# Residue replacements in a minibinder for HupH

The target was the HupH hydrogenase expression protein C-terminal domain-containing protein from Thiotrichales.

Target sequence: MSLNAIPVHTETVATGNLRPVMHEIRQALSDLIVHGTHGMIDLHSLPFSPQEYAALDEFLGEGEIDLTLNVLGKTRLRESGYAGIWRIEHFDGNDKRIGYFIEIGHVPEILRSQCDDIKEGLAAMTTILAMEEDNNEDANT

Starting minibinder: MLEEVKREFKTLEGKSLYEVIVHMIKLAIKLKRRLKYKGIDDKEGIKKAEEMLKKYFEEKAKNQ

In silico complex, binder last:
């Protein structure tokens, strides 16, 4: 096997956090399967070089889902090439990235409708349909 | 909208940046939906809430 000769100078730009983060992601994905445990890694809280961000992005790859939420700033959610691993980036009003997270779960938490919100939607829809029914009952045949 | 955002924001003391972002975005979506159900557009209230959250994120980033 002749692929062991990796240039040493790639190591001189590393913070030493790339491989630990990759293994943490793998472990979190295993935990999701075994225990149903939702994971999150705050990349912005780590010393991480631009080269390490690029290497992590290449390692994770691209999936089929790419979403943007324009609520209280911009949040971009991108599926990686691995099911259950999501990139979540939050930007301020000047398009400065102020948060970058890796979430390990069936779906990013931010996308999950809350139970009380669903109940409110049901109530609102029920009211509209009841008003439509009353209008139909008031119509002369 | 702004008053509800202020109240909920105080409950997030000590939470991580991720938890604050997720909670506040979900709250803003909830409040916008409620106004839509009532036929009310509160763009100014939404803008004020966004400014308050932006200041929080800027302050949190400086302390981390």

All structures and binding outcomes here are computed predictions, with no measurements behind them.

1. Lys30Arg, in the binder's second helix, left predicted affinity about the same. Lysine had formed salt bridges with the target's Asp116 and Asp117; arginine kept the Asp117 bridge and exchanged the other for a hydrogen bond to target Gln114. The trade appeared even, and the starting design remained the parent sequence.

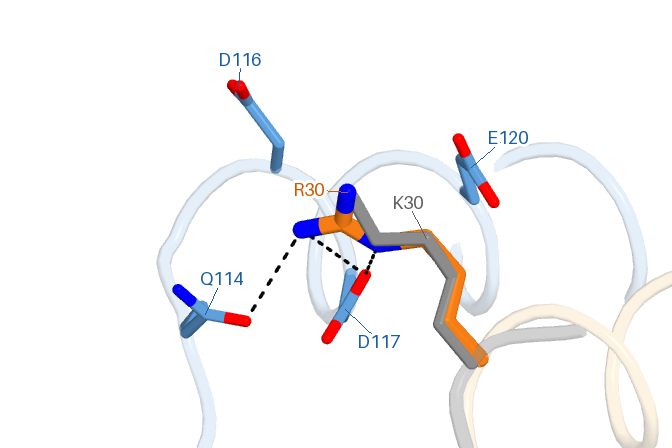
Lys30Arg near target Gln114, Asp116, Asp117 and Glu120, with the old side chain gray, the new one orange and target residues blue. In every panel, a dashed line is a polar contact in that particular model; the description keeps to bonds found in a majority of the models.

2. With Met24Trp, predicted affinity decreased. Both side chains only grazed the target's Leu72, and a salt bridge appeared between binder Arg33 and target Asp117, so the contacts did not explain the loss. The bulky ring may have fitted poorly within the binder itself.

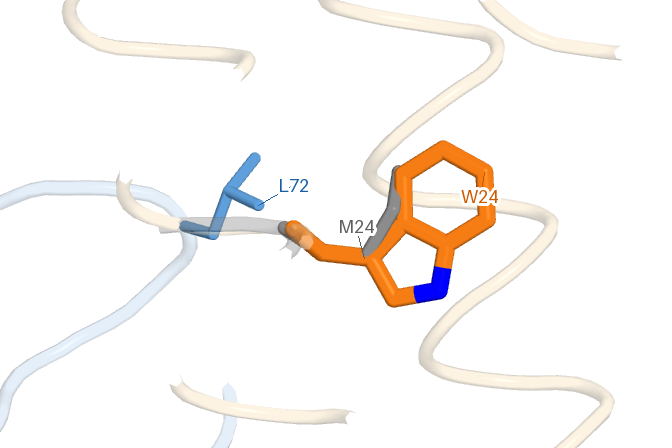
Met24Trp beside target Leu72.

3. Tyr18Ile and Arg34Lys together were expected to reduce affinity. Isoleucine still lay against the target's Met40 and Phe101 but could not make tyrosine's hydrogen bond to Glu103, while the shorter lysine lost arginine's salt bridge to target Glu120. Either loss could have contributed, and this mutant did not separate them.

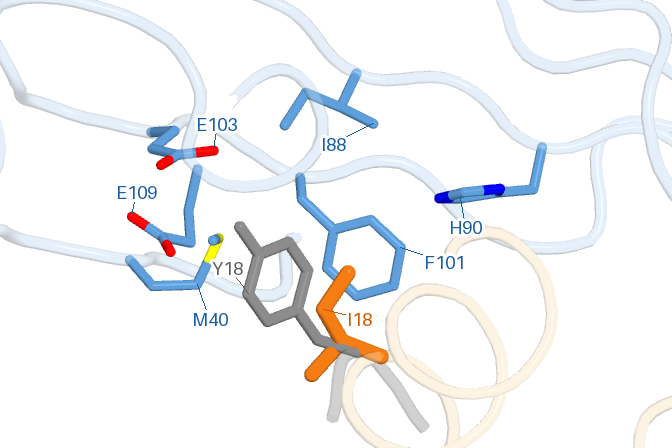
Tyr18Ile with surrounding target residues, including Met40, Phe101 and Glu103.

4. Leu53Met, in the third helix, increased predicted affinity. Both residues rested against the target's Leu72, and the flexible, unbranched methionine may have fitted this loop residue more closely. A hydrogen bond also appeared between the binder's terminal Gln64 and target Asp42. This mutant became the parent sequence.

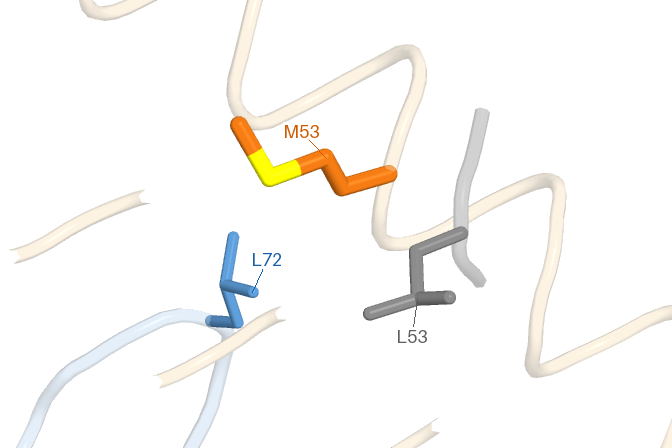
Leu53Met next to target Leu72.

5. Lys30Arg, now made alongside Met53, had little effect on predicted affinity. Arginine and lysine each lay against the target's Asp117 and formed a salt bridge with it, suggesting that either positive side chain suited this acidic spot. The parent sequence kept lysine.

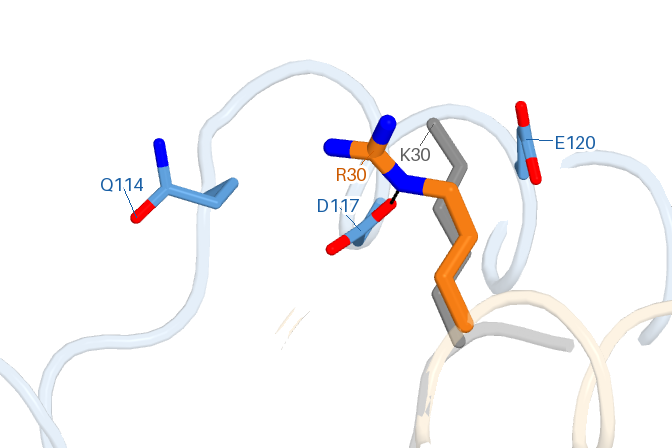
Lys30Arg with target Gln114, Asp117 and Glu120.

6. Predicted affinity was lower for Tyr18Leu. Leucine preserved the hydrophobic contacts with the target's Met40 and Phe101, but the hydrogen bond to Glu103 disappeared, as did the one between binder Gln64 and target Asp42. Tyrosine probably suited this strand surface because it offered both a ring for the nonpolar residues and a hydroxyl for the carboxylate.

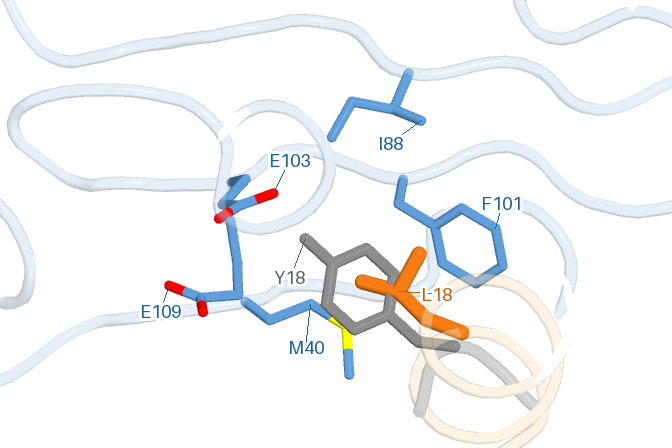
Tyr18Leu among target Met40, Ile88, Phe101, Glu103 and Glu109.

7. Combining Lys30Arg with Glu51Lys left predicted affinity essentially unchanged. Arginine retained the salt bridge to the target's Asp117 and added a hydrogen bond to Gln114. Binder position 51 made no lasting contact with the target with either charge, which may explain why the reversal was tolerated. Neither replacement was kept.

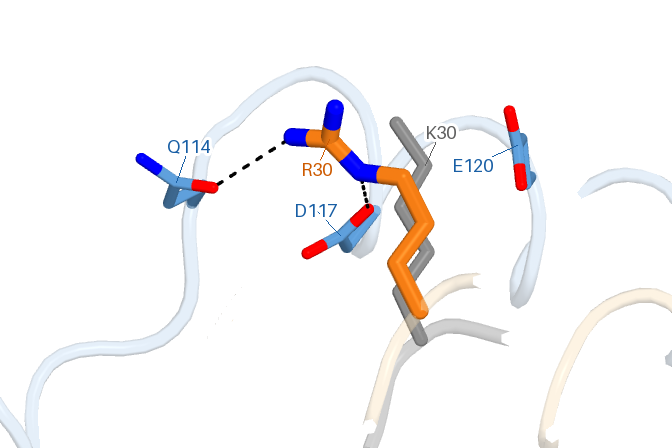
The Lys30Arg replacement beside target Gln114, Asp117 and Glu120.

8. Val22Asn made no appreciable difference to predicted affinity and was not retained. The polar asparagine met the target's Ile110 as valine had. Nearby, binder Lys26 lost its salt bridge to target Glu109 and its hydrogen bond to the Arg112 backbone, hinting that those links contributed little.

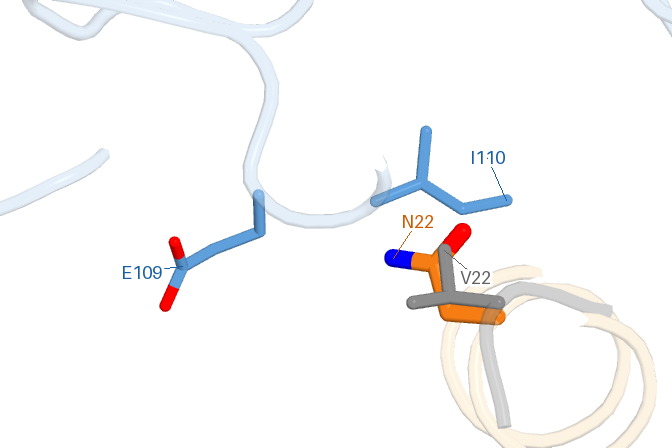
Val22Asn near target Glu109 and Ile110.

9. The Lys26His mutant roughly matched the parent sequence in predicted affinity. Histidine gave up the salt bridge to the target's Glu109 and the bond to the Arg112 backbone. It kept the hydrogen bond to the Glu109 backbone and added others to Gln114 and the Ile110 backbone. One polar network apparently substituted for another, and lysine stayed.

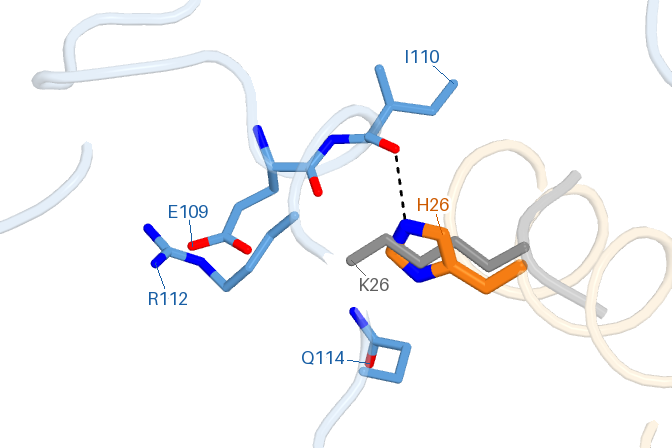
Lys26His with target Glu109, Ile110, Arg112 and Gln114.

10. Predicted affinity decreased sharply with Lys30Asn and Phe57Ser. Asparagine replaced the salt bridge to the target's Asp117 with hydrogen bonds to Asp117 and Glu120. Phenylalanine had spanned target Leu72, His90 and Ile98, whereas serine reached only Ile98. Binder Lys54 also lost contact with target Leu72, and binder Gln64 with target Asp42. Reduced hydrophobic cover, the missing charge or both could have been responsible.

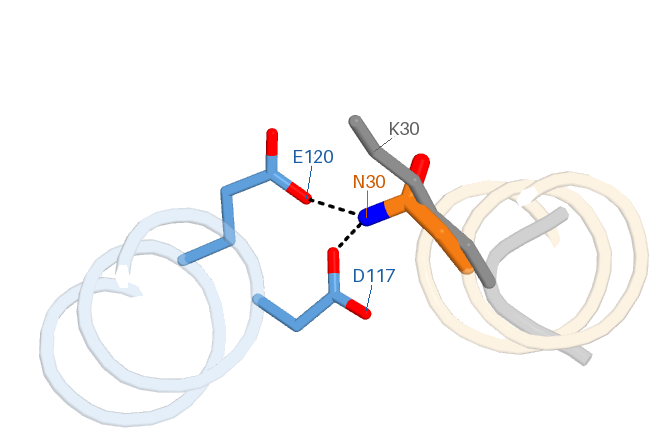
Lys30Asn beside target Asp117 and Glu120.

11. Tyr18Val paired with Gln64Ile was expected to reduce affinity greatly. Valine still touched the target's Met40 and Phe101, but the replacements removed the hydrogen bonds to Glu103 and Asp42, respectively. The disturbance also spread: binder Leu17, Lys26 and Phe57 lost their respective contacts with target Phe101, Arg112 and His90. This suggested a broader loosening that could not be assigned to either replacement alone.

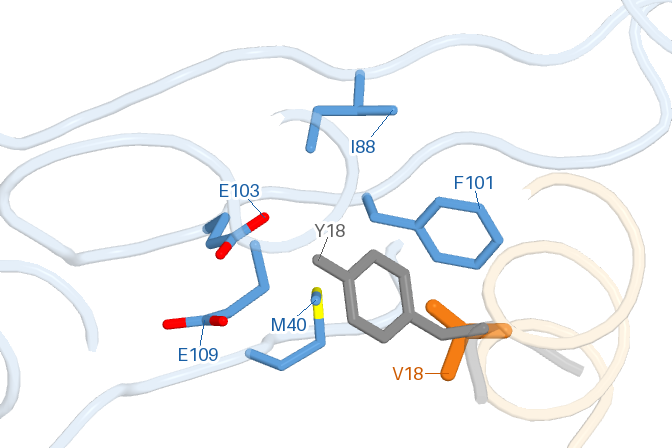
Tyr18Val with nearby target residues, including Met40, Phe101 and Glu103.

12. Met24Leu with Lys30Arg gave higher predicted affinity, and both entered the parent sequence. Arginine held the salt bridge to the target's Asp117 and gained a hydrogen bond to Gln114, while leucine, like methionine, only brushed target Leu72. Since Lys30Arg alone had been neutral in mutant 5, the gain seemed to depend on Met24Leu, by itself or in combination. Its contacts offered no explanation, although leucine may have sat better within the binder's fold.

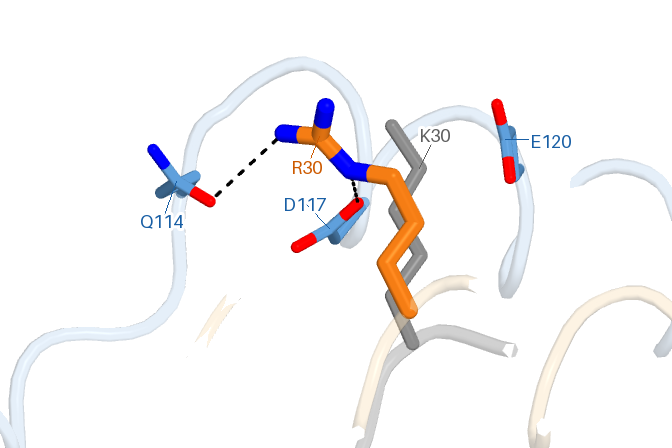
Lys30Arg shown against target Gln114, Asp117 and Glu120.

13. For Leu17His, predicted affinity was far lower. Histidine still met the target's Phe101, and the only contact lost was between binder Phe57 and target Leu72, which hardly accounted for so large a drop. One possible cause was the cost of burying a polar ring where leucine had supplied a nonpolar surface.

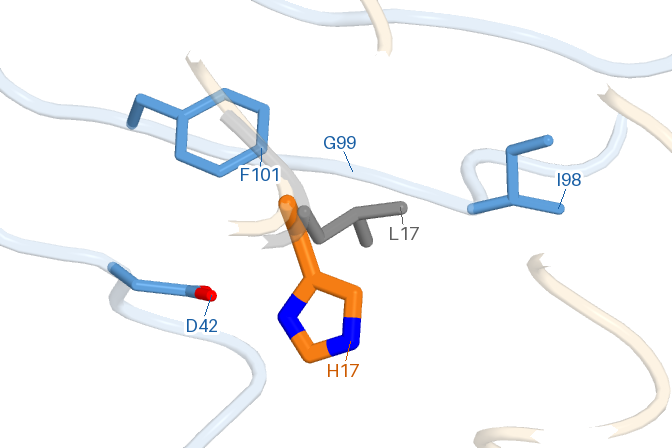
Leu17His near target Asp42, Ile98, Gly99 and Phe101.

14. Leu27Lys and Ala28Ser together scarcely moved predicted affinity and were not carried forward. Binder position 27 had no persistent contact with the target before or after. Serine sat against target Leu72 as alanine had, presumably because it was small enough for the same space.

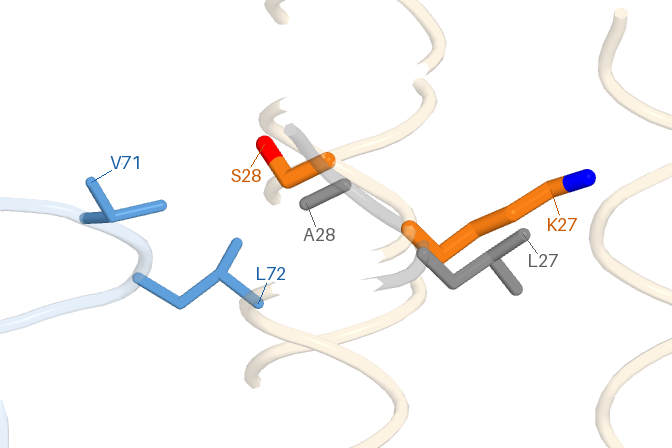
Ala28Ser and Leu27Lys with target Val71 and Leu72.

15. Predicted affinity held about steady with Glu58Lys. Glutamate had only skimmed the target's Asp92 and Ile98. A positive charge could in principle attract Asp92, but lysine formed no stable contact, and binder Phe57 lost touch with target Ile98. The parent sequence retained glutamate.

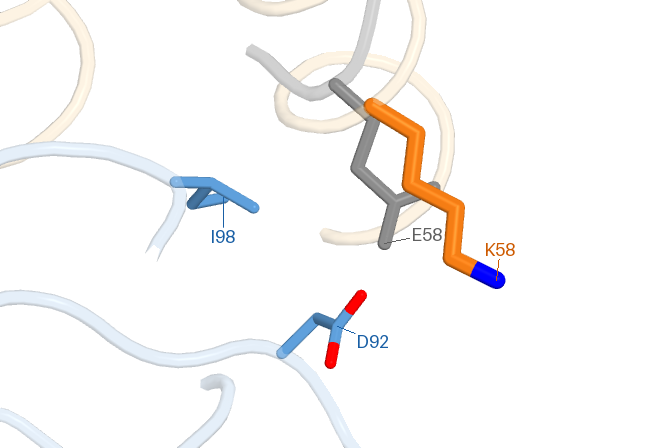
Glu58Lys near target Asp92 and Ile98.

16. Arg34Asn was expected to leave affinity much as it was. Arginine had lain along the target's Glu120 and formed a salt bridge with it, whereas the short, neutral asparagine hardly reached it. The bridge appeared dispensable, as ion pairs exposed to water often are, though the replacement was not adopted.

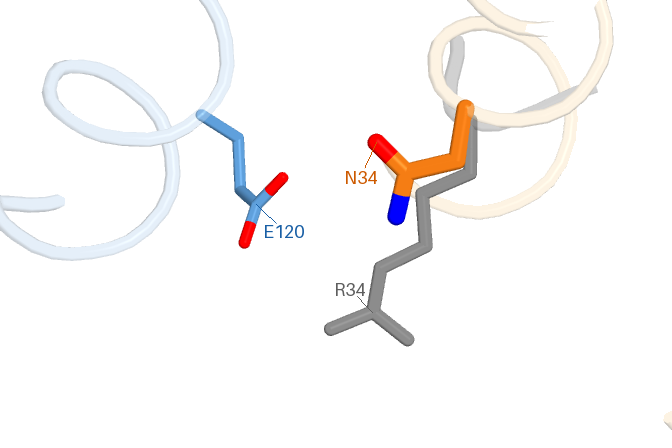
Arg34Asn beside target Glu120.

17. Gln64Arg produced no clear shift in predicted affinity and was set aside. The hydrogen bond to the target's Asp42 became a salt bridge. At the end of the chain, the cost of ordering a long, mobile side chain may have offset the added attraction.

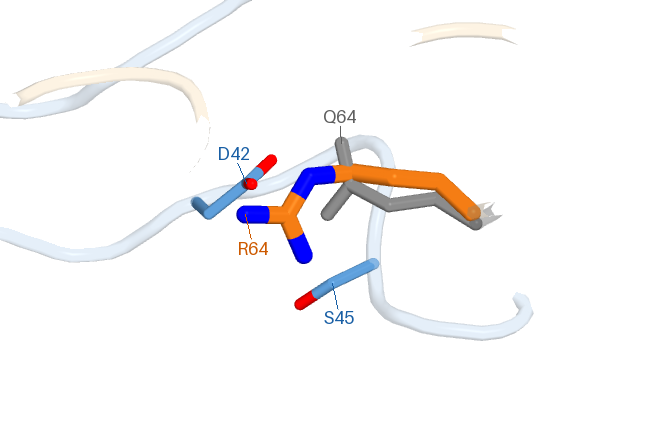
Gln64Arg with target Asp42 and Ser45.

18. Phe57Ile was expected to enhance affinity and was carried forward. Isoleucine kept the contact with the target's Leu72 but gave up His90 and Ile98. Meanwhile, binder Glu58 settled against target Asp92, and binder Ala61 against target Ile98. A smaller side chain that remained hydrophobic may have let the end of the third helix approach the target more closely.

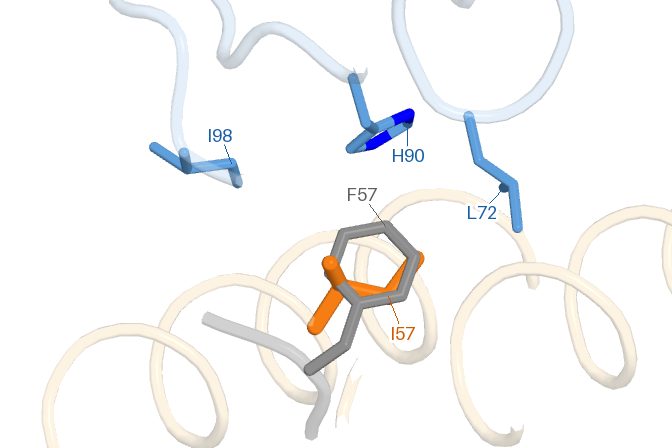
Phe57Ile among target Leu72, His90 and Ile98.

Mutant 18 was the best design overall. It carried Met24Leu, Lys30Arg, Leu53Met and Phe57Ile, and its predicted affinity was far higher than that of the starting minibinder, with a confidently modelled interface.

Final sequence: MLEEVKREFKTLEGKSLYEVIVHLIKLAIRLKRRLKYKGIDDKEGIKKAEEMMKKYIEEKAKNQ

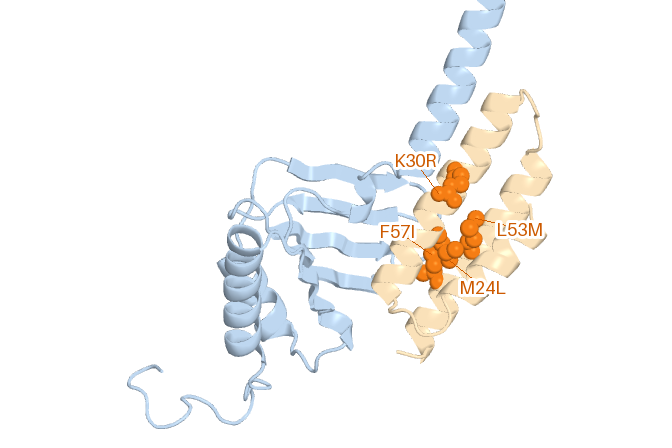
The final complex, with the target pale blue, the binder pale orange and side chains that differ from the start as orange spheres.

The predictions favored a binder that covered two largely hydrophobic areas of the target. On the strands around target Phe101, they favored leucine at binder position 17 and tyrosine at 18, whose hydroxyl reached target Glu103. Against the target's Leu72 loop, they preferred methionine at 53 and isoleucine at 57, with leucine at the marginal position 24 in the company of Arg30. Binder Ile21, Ile25, Ile29 and Tyr37 also lined the interface but were never varied.

The polar contacts were mostly more forgiving. Lysine or arginine at binder position 30 suited target Asp117, and positions 22, 26, 34, 58 and 64 each accepted a polar replacement with little predicted change. The models argued against histidine at 17, an aliphatic residue in place of Tyr18, tryptophan at 24, and the pairing of a neutral residue at 30 with a small polar one at 57.